# Mutating an antibody Fv against a TolC family protein

The target is a TolC family protein from Christiangramia.

Target sequence: MKLKLILLSIFLCFCTDLSSQKKLNRPSGIVGIKSIDSIVAQSFDLYDLLFDYETRIKEGELLCPEDICEVEKIFLNSENIIQEAIAAKVHFKKKNVITRTQATIHLEKAKRAVYYSRTASEKILLAQNVNYE

Starting heavy (HC) and light (LC) chains, each numbered sequentially: VH: EVQLQESGPSLVKPSQTLSLTCSVTGDSVSRGWWSWIRKFPGNKLEYMGYIARQGNIYYHPSLKSRISITRDTSKNQYYLQLNSVTTEDTATYYCASFLPSVWGAGTTVTVSS VL: DIVLTQSPATLSVTPGDSVSLSCRASQSVDDSLHWYQQKSHESPRLLIKYAVTRVSGIPSRFSGSGSGTDFTLSINSVETEDFGMYFCQQGINSPRTFGGGTKLEIK

Here is the predicted structure of the unmutated complex.
Amino acid sequence: MKLKLILLSIFLCFCTDLSSQKKLNRPSGIVGIKSIDSIVAQSFDLYDLLFDYETRIKEGELLCPEDICEVEKIFLNSENIIQEAIAAKVHFKKKNVITRTQATIHLEKAKRAVYYSRTASEKILLAQNVNYE
Amino acid sequence: EVQLQESGPSLVKPSQTLSLTCSVTGDSVSRGWWSWIRKFPGNKLEYMGYIARQGNIYYHPSLKSRISITRDTSKNQYYLQLNSVTTEDTATYYCASFLPSVWGAGTTVTVSS
Amino acid sequence: DIVLTQSPATLSVTPGDSVSLSCRASQSVDDSLHWYQQKSHESPRLLIKYAVTRVSGIPSRFSGSGSGTDFTLSINSVETEDFGMYFCQQGINSPRTFGGGTKLEIK
Repeated sequence: MKLKLILLSIFLCFCTDLSSQKKLNRPSGIVGIKSIDSIVAQSFDLYDLLFDYETRIKEGELLCPEDICEVEKIFLNSENIIQEAIAAKVHFKKKNVITRTQATIHLEKAKRAVYYSRTASEKILLAQNVNYE
Repeated sequence: EVQLQESGPSLVKPSQTLSLTCSVTGDSVSRGWWSWIRKFPGNKLEYMGYIARQGNIYYHPSLKSRISITRDTSKNQYYLQLNSVTTEDTATYYCASFLPSVWGAGTTVTVSS
Repeated sequence: DIVLTQSPATLSVTPGDSVSLSCRASQSVDDSLHWYQQKSHESPRLLIKYAVTRVSGIPSRFSGSGSGTDFTLSINSVETEDFGMYFCQQGINSPRTFGGGTKLEIK
């Protein structure tokens, strides 16, 4: 009974979100600054993994306990990546204007991806974890 | 039904360590995400931090240098330790779930000489 | 840090009145906005999660609305047990933050 109600709520949410949602795209190329390129890679690796879970849920898949553990890791890793991204400006502040502009654009895309991943993973966990209710 | 109950001293002297215990009943402390929240005089609430089900920890940046959150699965308890307290740490302390959706009863701690 | 500004600070009403409590965020919190009630000498109680979802056991006279930066808690026909403090809380960013509260009191 509780599982049936949770599945219905998840399904209804994803149906409404699907009509307005499109996949975020990883920036083409790299900036050439190790710290920035690492943040971008981590952000989109995390986002791509979450997007796969969301797609599987929209297609009606029930997540197994191992999948729930992985979604918890996505949430926790997003905390660390966000802190790195917030602090990242120091790594390119002294670069030329072209490099600073490129780093800013890539970093903004990474931030969108990782913030989305945090929010979406939290909602999946709340739907599956009685402790949150 | 999950229930949370704080225990610890009601008076702590400045520069000492505040230590609080949360006793969890109705669920295992190892299966949940657990937090500490405090309410200052004047009704200001602060989310101090949490311990995740897998043991990962988050601390509020302003407390990071002096806060510790730990758990003991065998006692079904989790703990707050706040080092080097001042009168500004006077508050009602709540243990709670992550959101939080479940709150303990609260314990008022006064920091005074 | 995301600042949540609640207004009014105090709302004086007679039982039977319908009221609205405002919470405004300094930046978008999407729907990650939760409402709590705290009566005198009690712990806070979660009323509404994710802006609009009433928690099981909460009377239907409580409802939430809004998204992004502007949120409202509505109480249709206030009852005597509803007087107390109301707090909003965001969970989209760390640190997770609370509003300063609205006191609902009897006129």

All structures and binding effects here are model predictions, and experiments might show otherwise.

Design 1. HC S101K alters a CDR-H3 serine that hydrogen-bonds to the backbone of target Tyr132 and Glu133. LC R96K alters a CDR-L3 arginine paired with target Glu122, near Arg118. The design scores below the reference (the best so far, here the starting Fv) and is discarded. HC Lys101 still reaches Glu133, but LC Lys96 finds no steady partner, so the lost salt bridge may be responsible.

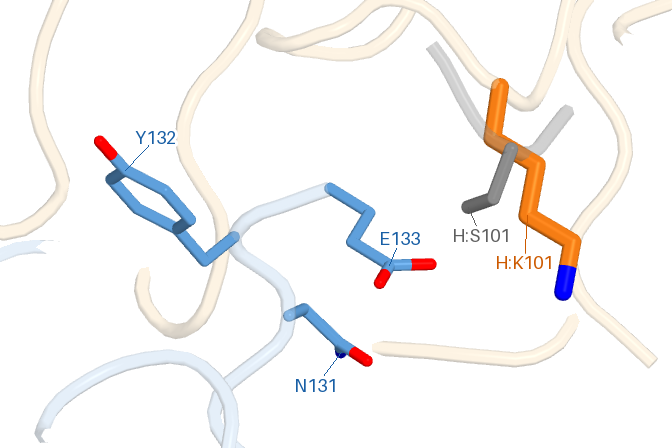
HC S101K (old side chain gray, new orange) beside target Asn131, Tyr132 and Glu133 (blue). Only one of the repeated predictions is pictured each time, with dashes for its possible hydrogen bonds; the description keeps to bonds found in a majority of the models.

Design 2. LC N93T replaces a CDR-L3 asparagine lying against target Tyr115. Predicted affinity increases, making this the reference. The threonine only grazes target Ile82, Ile86, Tyr115 and Arg118, while LC Tyr50 gains contact with target Thr119. These light contacts do not clearly explain the improvement.

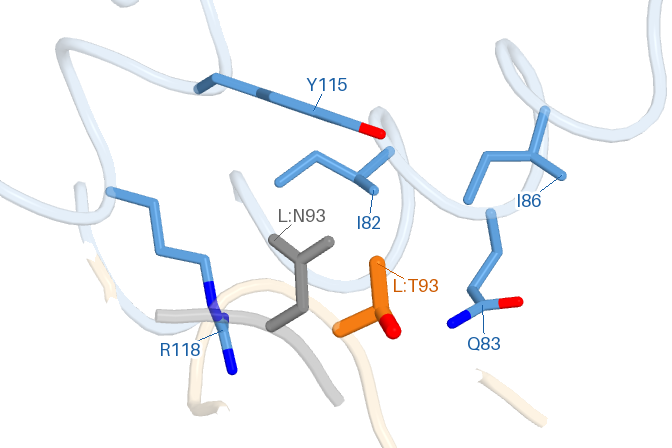
LC N93T near target Ile82, Ile86, Tyr115 and Arg118.

Design 3. LC D31N removes a CDR-L1 charge paired with target Lys123, and LC S94N replaces a CDR-L3 serine hydrogen-bonded to target Glu79 and Gln83. The pair is predicted to be helpful and is carried forward. LC Asn31 gives up the salt bridge, while Asn94 rests against Glu79 and bonds to both target residues through backbone. Closer packing may outweigh the lost charge pair, though neither mutation is tested alone.

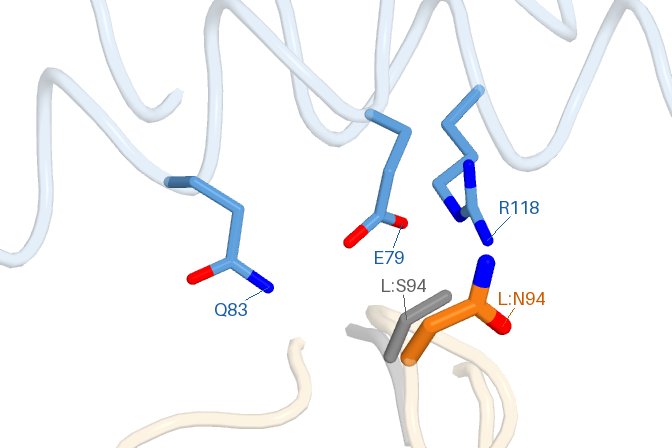
LC S94N with target Glu79, Gln83 and Arg118.

Design 4. In CDR-H2, HC R53I replaces an arginine salt-bridged to target Glu72, and HC Q54S shortens a glutamine that brushes it. Predicted affinity is essentially unchanged, so the reference stays. HC Ile53 hardly reaches Glu72, but Ser54 hydrogen-bonds to it, perhaps compensating for the salt bridge.

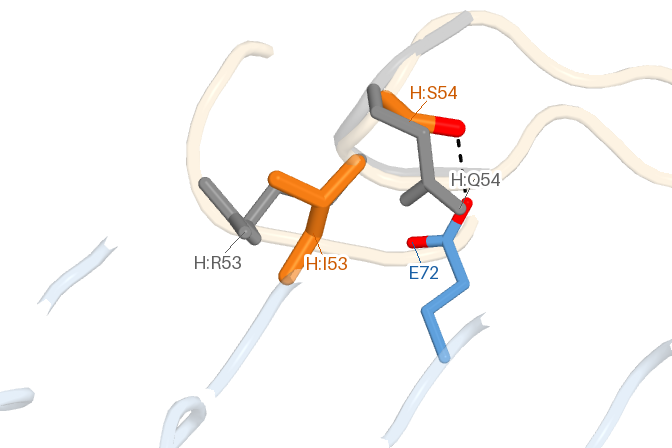
HC R53I and Q54S at target Glu72, with the old binder laid onto the new pose.

Design 5. HC R53I, at target Glu72, returns with HC G32N, W33L and F98L. In CDR-H1, Gly32 and Trp33 make backbone hydrogen bonds to target Tyr132, and Trp33 also covers Glu72, Phe75 and Leu76. In CDR-H3, Phe98 touches target Phe75 and Glu122. This design scores above the reference and replaces it. HC Asn32 makes only glancing contact, Leu33 meets target Leu125, Ile53 lies against Glu72, and Leu98 keeps its predecessor's partners. HC Gln54 also reaches target Cys69. Smaller hydrophobic side chains may let the loops settle better against the helices, but the credit cannot be divided.

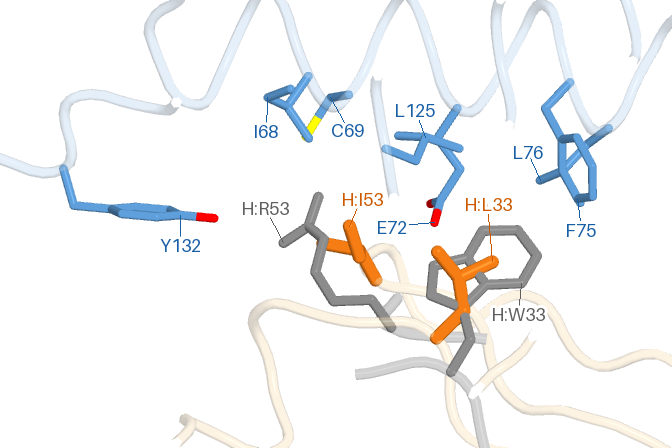
HC W33L and R53I among target Cys69, Glu72, Phe75, Leu76, Leu125 and Tyr132.

Design 6. HC N32V changes the CDR-H1 asparagine that skims target Leu126 and Gln128. The mutation is predicted to be harmless, but offers no gain and is not kept. Valine merely brushes Gln128, suggesting that this side chain contributes little.

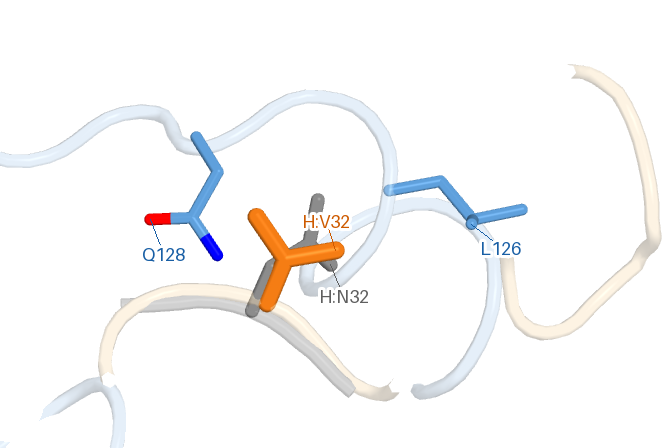
HC N32V near target Leu126 and Gln128.

Design 7. HC N32L and A52T alter residues beside target Gln128 and Glu72, respectively. LC D30N alters a CDR-L1 contact with target Tyr115, and LC Y50W enlarges a CDR-L2 tyrosine that lies on target Thr119 and Lys123 and hydrogen-bonds to Glu122. The design scores level with the reference, which stands. HC Leu32 packs against Gln128, HC Thr52 bonds to Glu72, and LC Asn30 stays on Tyr115. LC Trp50 preserves the packing without the hydrogen bond, so small gains and losses may cancel.

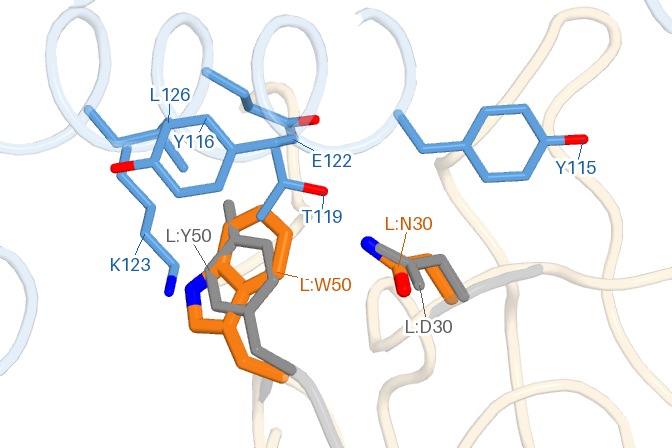
LC Y50W and D30N with target Tyr115, Thr119, Glu122 and Lys123.

Design 8. LC G91K and N94F enlarge CDR-L3 residues with backbone hydrogen bonds to the target, Gly91 to Arg118 and Asn94 to Glu79 and Gln83. Predicted affinity decreases sharply, and both are dropped. Those bonds survive, but the pose shifts and LC Lys91 displaces Arg96 as the salt-bridge partner of target Glu122. HC Leu33 and Leu98 lose contact with target Leu125 and Glu122, respectively. Crowding is a plausible cause.

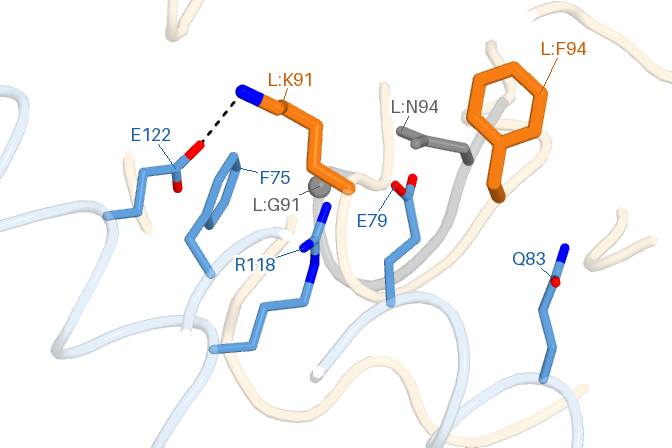
LC N94F and G91K with target Glu79, Gln83, Arg118 and Glu122.

Design 9. HC A52S adds a hydroxyl in CDR-H2 against target Glu72, and LC D30S shortens the aspartate on target Tyr115. Predicted affinity holds steady, as does the reference. Both contacts persist, and HC Ser52 hydrogen-bonds to Glu72. The new bond may only repay the cost of stripping water from these polar groups.

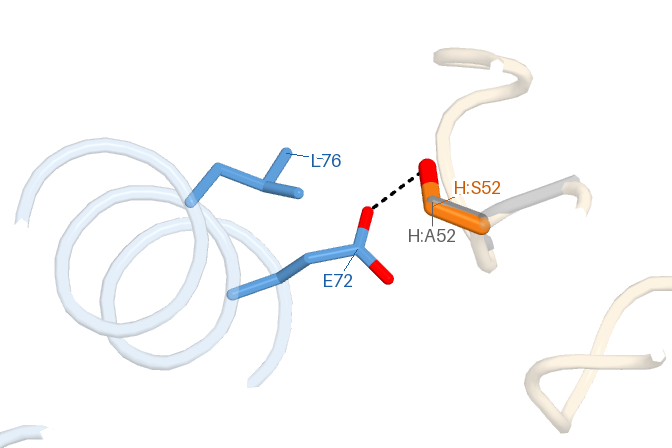
HC A52S beside target Glu72 and Leu76.

Design 10. HC N32V, near target Gln128, joins HC L98I, on target Phe75 and Glu122. In CDR-L3, LC I92V trims a contact with target Tyr115 and Arg118, and LC R96T replaces the arginine paired with Glu122. The combination is predicted to be very harmful and is rejected. No reliable pose emerges, so contacts offer no explanation. Since N32V alone is neutral, suspicion falls on the others, including the lost positive charge.

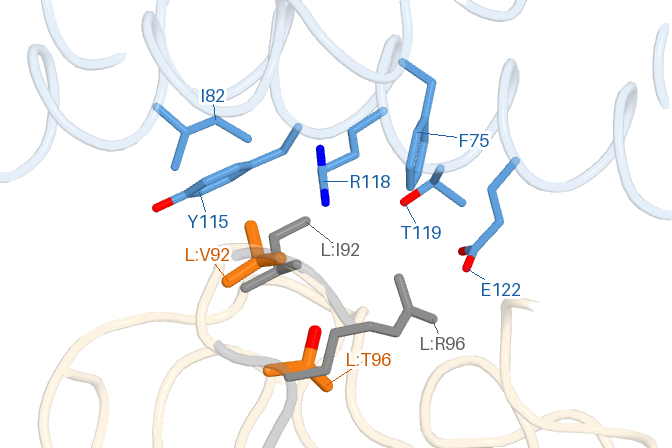
LC I92V and R96T with target Tyr115, Arg118 and Glu122.

Design 11. LC Q27L and N31H change CDR-L1 residues touching target Ile86 and, faintly, Thr119. LC N94Q and R96K change CDR-L3 partners of target Glu79 and Glu122. The design scores about the same as the reference and is set aside. LC Leu27 grazes Ile86, His31 has no lasting contact, and Gln94 hydrogen-bonds to Glu79. Unlike in design 1, LC Lys96 keeps the salt bridge, suggesting that lysine can serve when it reaches Glu122.

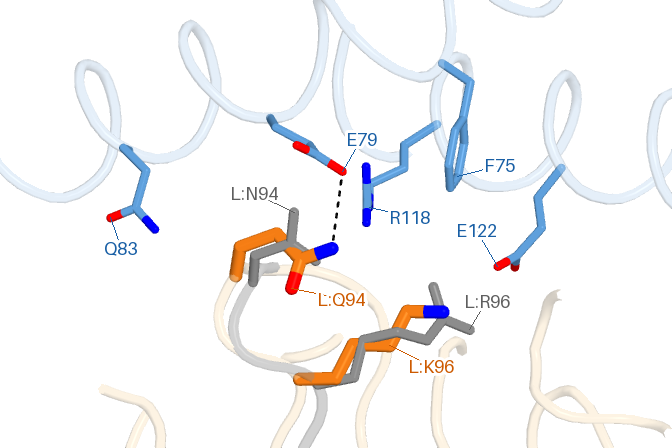
LC N94Q and R96K with target Glu79, Gln83 and Glu122.

Design 12. LC G91R alone replaces the CDR-L3 glycine whose backbone bonds to target Arg118. It scores far below the reference and is discarded. The arginine pairs with target Glu122, yet HC Leu33 and Leu98 lose the same contacts as in design 8. A long, charged side chain here apparently disrupts more than its salt bridge repays.

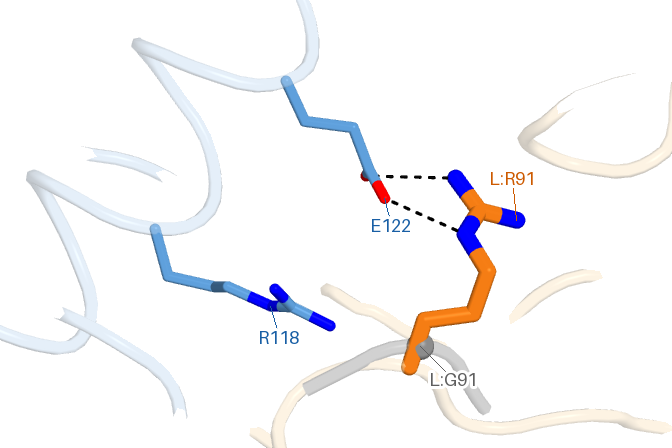
LC G91R beside target Arg118 and Glu122.

Design 13. HC Q54S shortens the CDR-H2 glutamine that now touches and hydrogen-bonds to target Cys69 and Glu72. The mutation is predicted to be neutral and is not adopted. Serine retains the bonding to Glu72 but loses Cys69, which therefore seems dispensable.

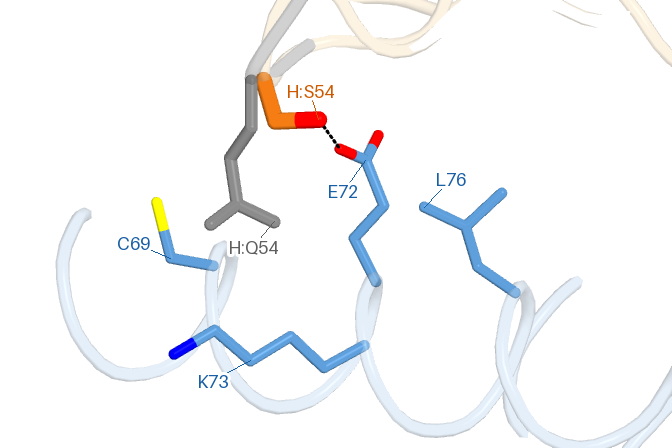
HC Q54S with target Cys69 and Glu72.

Design 14. HC R31S and L33A shrink CDR-H1 residues on target Tyr132 and Leu125, respectively. LC Y50F and R96S remove the hydroxyl and the charge that engage target Glu122. Predicted affinity decreases greatly, leaving the reference in place. The model finds no dependable pose. Losing packing and both polar links to Glu122 together may be too much, though no single mutation can be blamed.

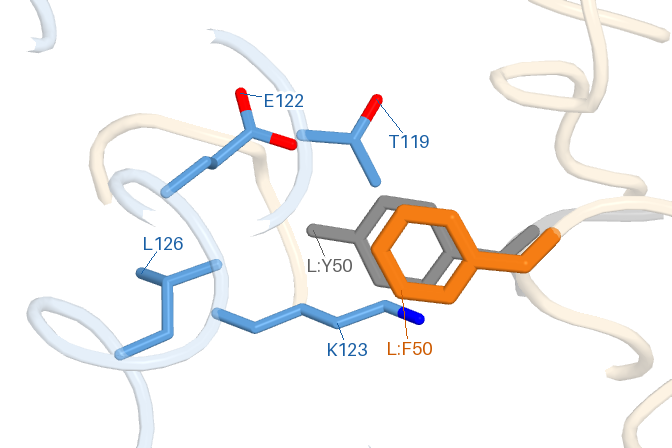
LC Y50F near target Thr119, Glu122 and Lys123, with the variant laid onto the earlier pose.

Design 15. HC Q54V and N56G alter CDR-H2 contacts with target Cys69 and Glu72, and with Leu76, respectively. LC S28Y enlarges a CDR-L1 serine near target Tyr115, and LC Y50T shrinks the tyrosine spanning target Thr119, Glu122 and Lys123. The set is predicted to be strongly harmful and is dropped. LC Tyr28 packs against Tyr115, but HC Val54 lacks a side-chain hydrogen bond, HC Gly56 leaves Leu76, and LC Thr50 only skims Thr119. Together, these losses probably outweigh the added contact.

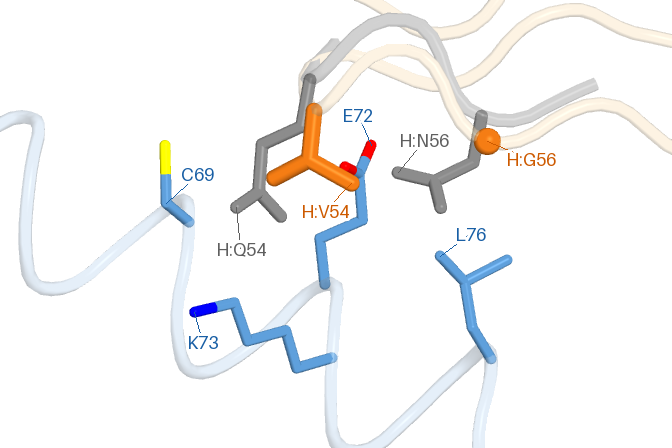
HC Q54V and N56G with target Cys69, Glu72 and Leu76.

Design 5 is the best overall, with a confidently modelled interface and predicted affinity far above that of the starting Fv. It carries HC G32N, W33L, R53I and F98L, and LC D31N, N93T and S94N.

Final sequences: VH: EVQLQESGPSLVKPSQTLSLTCSVTGDSVSRNLWSWIRKFPGNKLEYMGYIAIQGNIYYHPSLKSRISITRDTSKNQYYLQLNSVTTEDTATYYCASLLPSVWGAGTTVTVSS VL: DIVLTQSPATLSVTPGDSVSLSCRASQSVDNSLHWYQQKSHESPRLLIKYAVTRVSGIPSRFSGSGSGTDFTLSINSVETEDFGMYFCQQGITNPRTFGGGTKLEIK

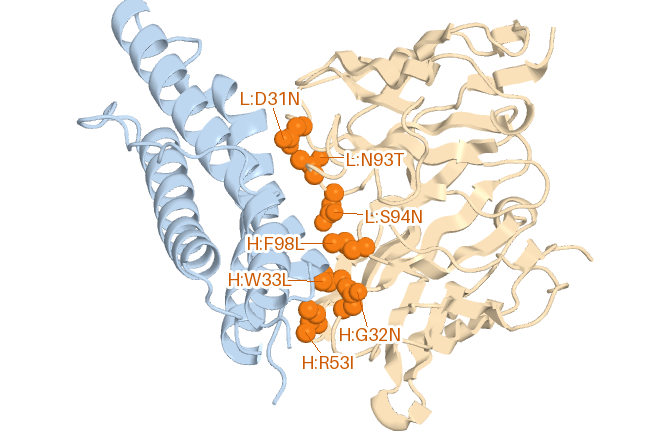
The final complex, with target pale blue, binder pale orange and mutated side chains as orange spheres.

The predictions favor a binder that engages target Glu122 with a positive side chain at LC 96 and covers Thr119 and Lys123 with an aromatic at LC 50. CDR-L3 does well with glycine at LC 91, isoleucine at LC 92 against target Tyr115 and Arg118, threonine at LC 93, and an amide at LC 94 beside target Glu79. On the heavy chain, the favored combination places leucines at 33 and 98 against target Leu125 and Phe75, isoleucine at 53 and a hydrogen-bond donor at 54 against Glu72, and asparagine at 56 on Leu76. HC 32, HC 52 and LC 30 appear tolerant. The clearest thing to avoid is a long, positive side chain at LC 91. Removing the charge at LC 96 or the ring at LC 50 also looks risky, although that evidence comes only from combined mutations.